Side-chain changes in a minibinder against a SET domain methyltransferase

The starting design was a minibinder of 94 residues that lay against its target mainly through its first helix and the loop leading into it. The target was a SET domain-containing protein-lysine N-methyltransferase from Ignavibacteriota, possibly a single domain of the full protein. All complexes described here were modelled, and every binding outcome was a prediction drawn from them, not a measurement.

Target sequence: MKSLDKGWEDKFVIKKSKIKGAGKGVFATKEIKKGEHIGYYTGKAIKAKQLDKEPYISSLFILQITKNHFIYGEGKESNFVSFINHSNKPNAELIVSTRWKTGRIAAIRKIKPGEEIFYNYSDGYWKALEKTPG

Starting design: QSFELLFAFLEDSLYGQLLNRIARRIQLEAAREVRERGGGADLEEVVRETAERVIEEFVERMDPELAAEIRRNAERFVAENRDVFLEYLRRALQ

Binder Leu14 and Tyr15, early in the first helix, both made backbone hydrogen bonds with target Tyr121. Farther along, binder Arg24 formed a salt bridge with target Asp52, while binder Leu18, Phe58, Arg61 and Met62 gathered around target Leu60. Each round altered the working design, the best obtained up to that point, and was compared with it.

The first round introduced p.Tyr15Ala, for which tighter binding was computed. The binder's tyrosine had hydrogen-bonded to target His86 and rested against His86, Tyr121 and Ser122. Alanine gave up His86 but kept the other two, including the backbone bond to Tyr121. Binder Leu66 now reached target His86, and binder Glu69 bonded to target Ser122, suggesting that removing the ring let the third helix settle closer. The change was carried forward.

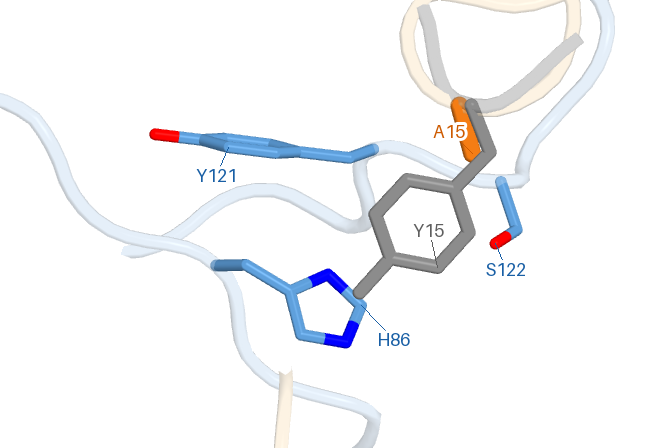
p.Tyr15Ala beside target His86, Tyr121 and Ser122, with the old side chain gray, the new one orange and target residues blue. Each close-up shows one of several predicted models, with close polar atoms joined by dashes; the text goes by what most predictions agree on, which may be fewer bonds.

In predicted binding, p.Leu14Pro was a long step backward from the working design. Binder Leu14 had nestled among target Leu63, Leu94, Tyr119 and Tyr121, with a backbone bond to the last. The variant could not be placed reliably on the target. Proline is shorter and lacks an amide hydrogen, and this version of the interface may have been unable to compensate.

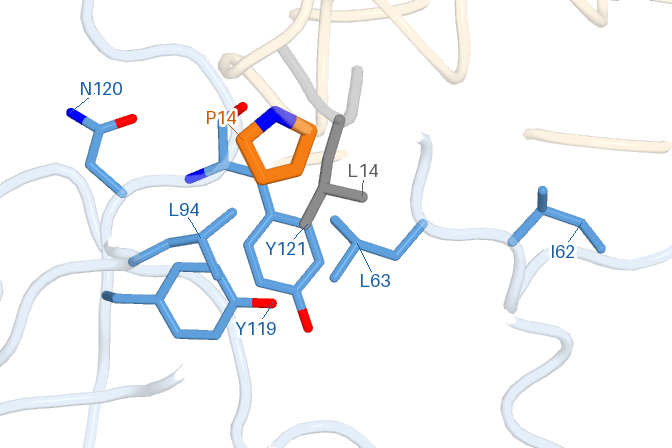
p.Leu14Pro with target Leu63, Leu94, Tyr119 and Tyr121.

Modelled binding strength for p.Asp63Leu seemed far lower than for the working design. Binder Asp63, in the loop between the second and third helices, had lain against target Ile19, Gly21 and Ala22. No dependable binding arrangement emerged with leucine, whose bulkier side chain perhaps crowded the target loop or suited the binder's turn poorly.

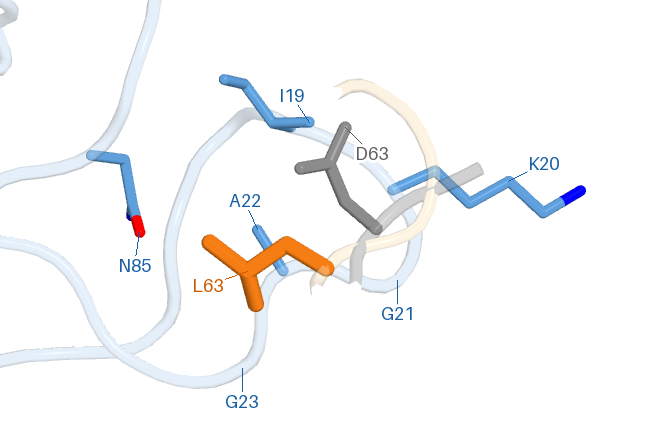
p.Asp63Leu, laid onto the earlier design's pose, near target Ile19, Lys20, Gly21 and Ala22.

The next round combined p.Glu11Asp + p.Leu28Phe, and much weaker binding was computed. Binder Glu11 had hydrogen-bonded to target Gln64, and binder Leu28, on the first helix, had leaned on target Asp52. The model gave no trustworthy placement. A shorter acid might have missed its partner, or an aromatic ring might have fitted badly beside Asp52, but the two effects could not be separated.

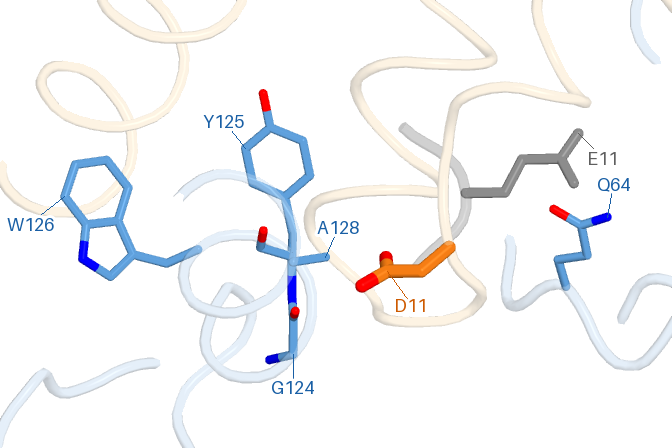
p.Glu11Asp with target Gln64, Tyr125 and Trp126.

The pair p.Arg21Ser + p.Leu66Ala was a major predicted setback. Binder Arg21 had bonded to the backbone of target Ser59 and touched Ile62, while binder Leu66 had covered target His86 and Tyr121. The variant's position on the target was uncertain. Both substitutions shortened side chains, plausibly removing support from the first and third helices at once, though neither could be blamed individually.

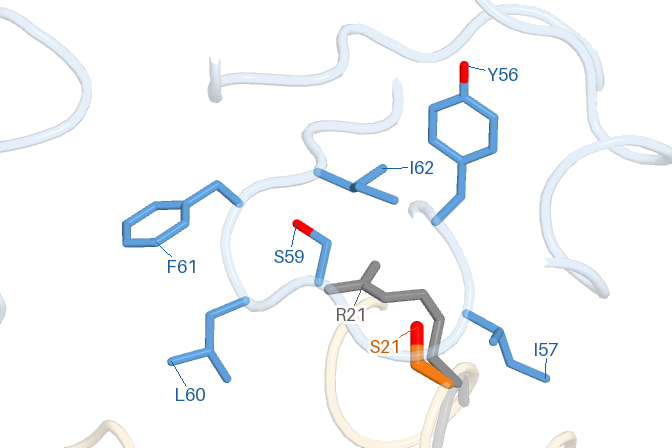
p.Arg21Ser, laid onto the earlier design's pose, near target Ile57, Ser59 and Ile62.

For p.Asp63Gly, predicted binding strength appeared higher than for the working design. Where aspartate had pressed on the target loop from Ile19 to Ala22, glycine only grazed it. Binder Glu65 gained contact with target His86 and a bond to the backbone of Asn88, and binder Phe58 gained contact with target Leu60. Read alongside the leucine result, this suggested that the turn benefited from less bulk or more backbone freedom. The glycine was retained.

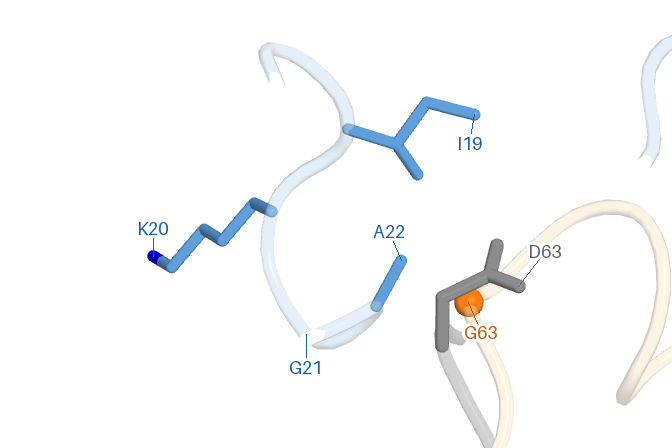
p.Asp63Gly beside target Ile19, Lys20, Gly21 and Ala22.

Far weaker binding was computed for p.Gln17Asn. Binder Gln17, on the first helix, had hydrogen-bonded to target Gln64, whereas asparagine lay against target Ile62 and Phe70 without that bond. Binder Asp12 also lost its backbone bond to target Tyr125, and binder Leu14 left target Tyr119. New contacts formed, including binder Leu19 with target Tyr125, but apparently did not make up for an amide that fell one methylene short.

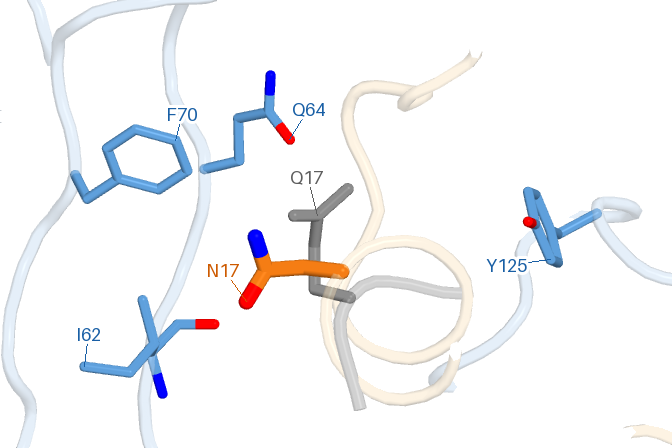
p.Gln17Asn with target Ile62, Gln64, Phe70 and Tyr125.

In terms of predicted binding, p.Asn81His was neither a gain nor a loss. Neither side chain at this position on the binder's third helix made lasting contact with the target, which probably explained the indifference. The working design kept asparagine.

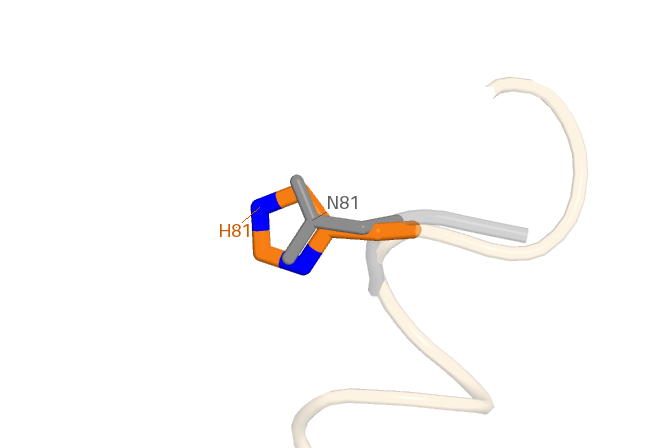
p.Asn81His, with no target residue close enough to be drawn.

With p.Phe58Leu, modelled binding seemed weaker than for the working design. The phenylalanine on the binder's second helix had spanned target Ser58 and Leu60, but leucine reached only Leu60. Binder Arg21 also lost contact with target Ile57, and binder Arg25 its bond to target Ser58. The broad ring may have helped hold both helices against this loop and the residues just before it.

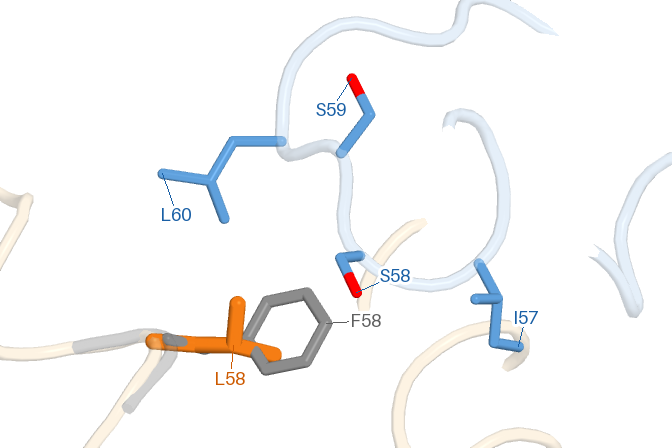
p.Phe58Leu beside target Ile57, Ser58, Ser59 and Leu60.

The calculation for p.Glu11Ser + p.Asp12His gave tighter binding. In the loop before the first helix, binder Glu11 had by now only brushed target Gln64 and Trp126, while binder Asp12 had touched Trp126 and made a backbone bond with target Tyr125. The new serine bonded through its backbone to Gln64 and lay against Tyr125. The histidine bonded to the Gln64 backbone and met target Ile65 and Val96. Binder Leu10 gained target Gln64 and Thr66, and binder Leu14 gained target Tyr41, although binder Arg21 lost target Ser59 and Ile62. Shedding both negative charges may have helped the loop settle along the target's strand. Both changes were kept, with neither isolated as the cause.

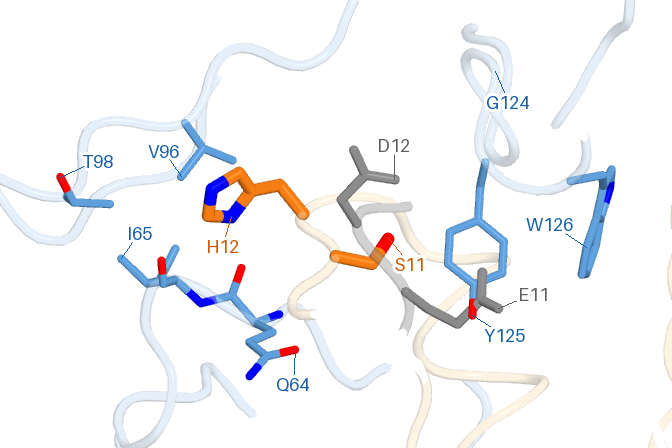
p.Glu11Ser + p.Asp12His with target Gln64, Ile65, Val96, Tyr125 and Trp126.

The change p.Ile70Gln was a predicted step backward. Binder Ile70, on the third helix, had rested on target Trp126, and glutamine found no stable partner. Binder Ala15 and Glu69 also lost interactions with Trp126, and binder Ser11 with target Tyr125, while binder Pro64 moved against target Ile19 to Gly21. A polar side chain was probably a poorer neighbour for the indole ring.

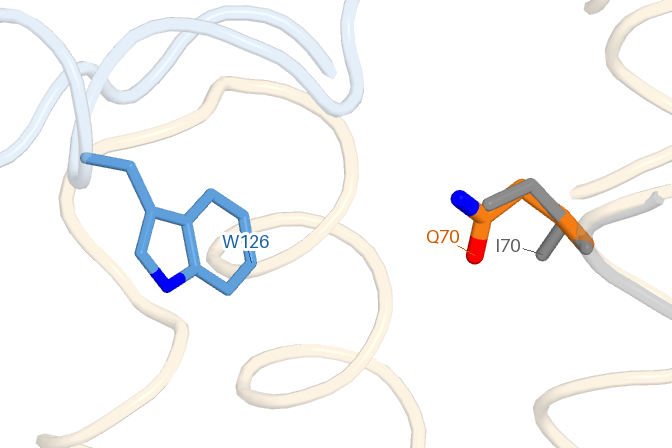
p.Ile70Gln beside target Trp126.

Predicted binding strength for p.Glu69Arg appeared lower than for the working design. Binder Glu69 had hydrogen-bonded to target His86, Ser122 and Trp126. Arginine still touched Trp126 but bonded instead to target Asn88 and formed a salt bridge with Glu130. Binder Ser11 lost target Tyr125, and binder His12 lost target Gln64 and Ile65. The new ion pair seemingly could not replace a carboxylate accepting hydrogen bonds from the surrounding side chains.

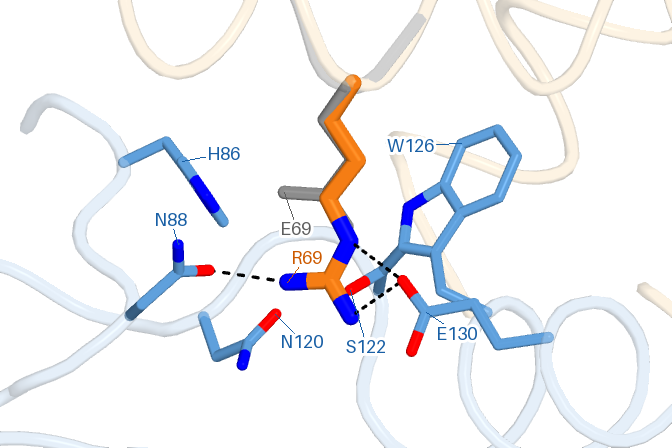
p.Glu69Arg with target His86, Asn88, Ser122, Trp126 and Glu130.

For p.Met62His, the computed result was much weaker binding. Both residues, in the loop after the binder's second helix, touched target Leu60. However, binder Ser11 lost its bond to target Gln64, binder Leu19 left target Tyr125, and binder Ile70 left target Trp126, while binder Glu69 gained a bond to target Asn88. A rigid, polar ring may have fitted less well than flexible methionine, though the local contact alone did not explain so large a drop.

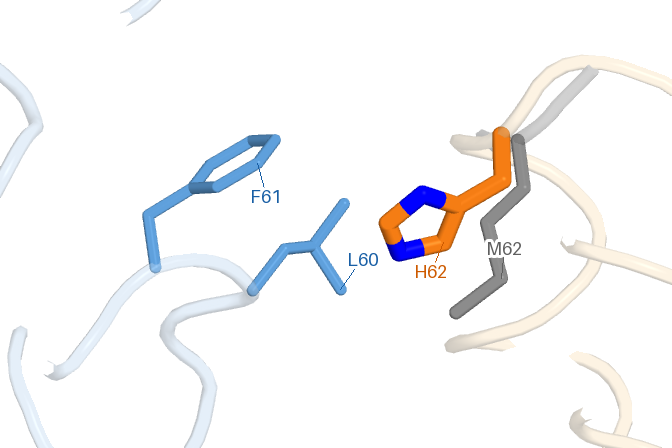
p.Met62His beside target Leu60 and Phe61.

In modelled binding, p.Leu18Ile was an improvement over the working design. Both isomers, on the binder's first helix, lay against target Leu60. Binder Leu14 exchanged target Tyr119 for Phe61, while hydrogen bonds from binder Arg21 to the target Leu51 backbone and from binder Glu69 to target His86 disappeared. These contacts offered no clear explanation, although the different branching may have refined the fit. Isoleucine was carried forward.

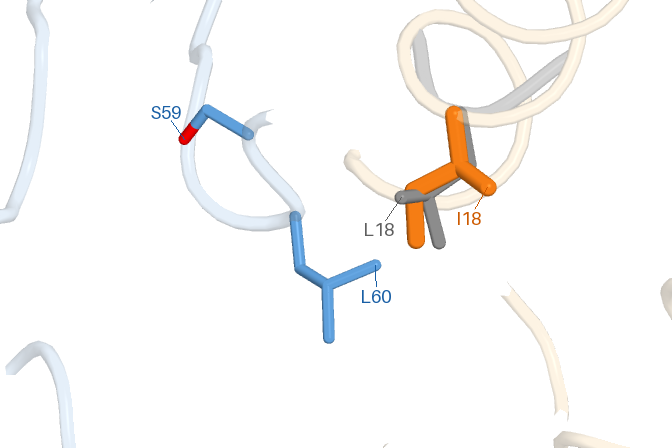
p.Leu18Ile beside target Ser59 and Leu60.

The p.Leu14Pro + p.Leu19Ile variant seemed about level with the working design in predicted strength. Binder Leu14 had contacted target Tyr41, Phe61, Leu63 and Tyr121. Proline sat against Leu94, Tyr119 and Tyr121 without the backbone bond, but binder Ser13 now bonded to the Tyr121 backbone. Binder position 19 stayed on target Tyr125 and Trp126. The substitute bond may explain why proline was tolerated this time, although whether Ile19 or the intervening changes allowed it was unclear. Neither change was adopted.

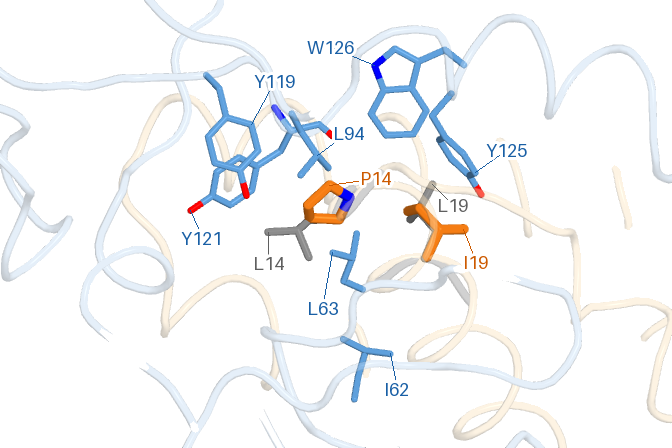
p.Leu14Pro + p.Leu19Ile with target Leu63, Leu94, Tyr119, Tyr121, Tyr125 and Trp126.

Essentially unaltered binding was computed for p.Phe9His. In the binder's opening loop, phenylalanine had skimmed target Gln64 and Ala128, and histidine was similarly loose near Gln64, Tyr125 and Leu129. Binder Ser11 lost its bond to target Gln64, while binder Ser13, Arg21 and Glu69 gained bonds elsewhere. The position appeared peripheral, and phenylalanine stayed.

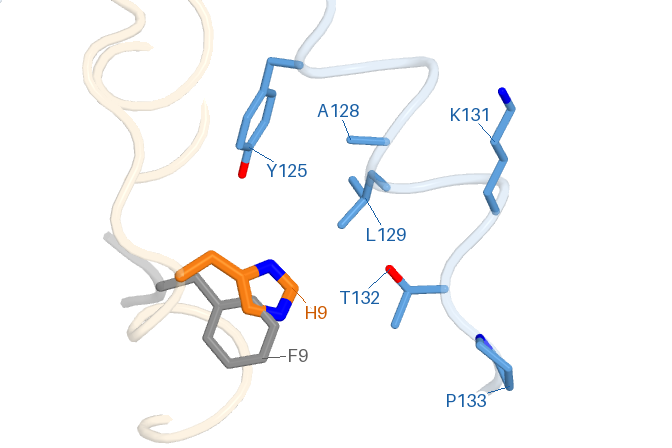
p.Phe9His near target Tyr125, Ala128 and Leu129.

The combination p.Gln17Glu + p.Glu69Arg was a predicted loss relative to the working design. Glutamate at binder position 17 kept target Ile62 and Phe70 but lost Gln64, perhaps because it lacked an amide donor. Arginine at binder position 69 bonded to target Asn88 and Ser122 but abandoned Trp126. The opening loop also rearranged its bonds along target Gln64 and Ile65. The result echoed earlier losses at both positions without showing which mattered more.

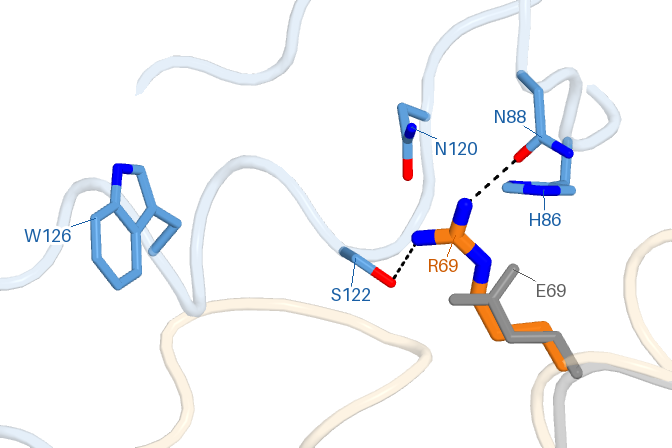
p.Glu69Arg with target His86, Asn88, Ser122 and Trp126.

Modelled binding strength for p.Leu6Met seemed level with the working design. Binder Leu6, near the amino terminus, had touched target Pro133, whereas methionine made no persistent contact. This peripheral interaction apparently contributed little, and leucine was kept.

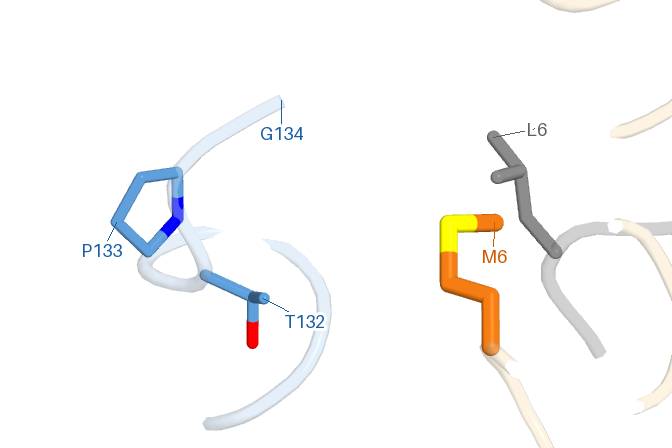
p.Leu6Met near target Thr132, Pro133 and Gly134.

The best design overall carried p.Glu11Ser + p.Asp12His + p.Tyr15Ala + p.Leu18Ile + p.Asp63Gly. It was predicted to bind far better than the starting design, with a confidently modelled interface.

Final design: QSFELLFAFLSHSLAGQILNRIARRIQLEAAREVRERGGGADLEEVVRETAERVIEEFVERMGPELAAEIRRNAERFVAENRDVFLEYLRRALQ

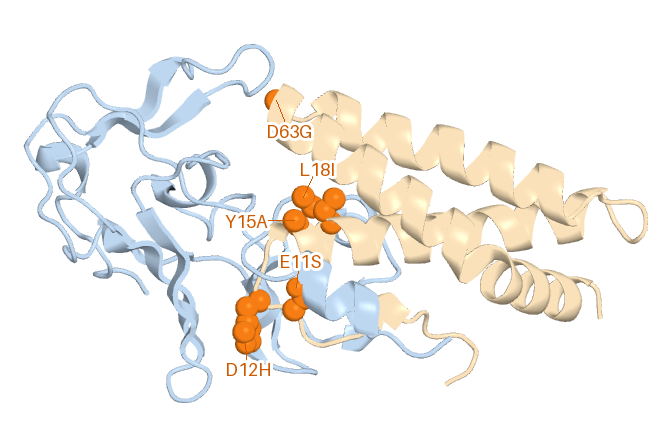
The whole final complex, with the target pale blue, the binder pale orange and side chains that differ from the start as orange spheres.

The predictions favoured a binder anchored at target Tyr121 through backbone hydrogen bonds, with leucine at binder position 14 and a small residue at 15 that left room for Leu66 beside target His86. Along the target strand bearing Gln64, they preferred glutamine at binder position 17 and the Ser11 and His12 pair to the original acids. Target Leu60 was best served by nonpolar binder residues, namely Ile18, aromatic Phe58 and flexible Met62. Around target Ser122 and Trp126, the preferred binder partners were an acidic Glu69 and a hydrophobic Ile70, while glycine suited the turn at binder position 63. The salt bridge from binder Arg24 to target Asp52 remained but was never tested, and the substitutions at binder positions 6, 9 and 81 mattered little. The predictions argued against bulk at binder positions 15 and 63, a shorter amide at 17, a smaller side chain at 58, polar replacements at 62 and 70, charge reversal at 69, and shortening Arg21 and Leu66 together. Proline at binder position 14 was at best neutral, and only when a neighbouring residue supplied a bond to target Tyr121.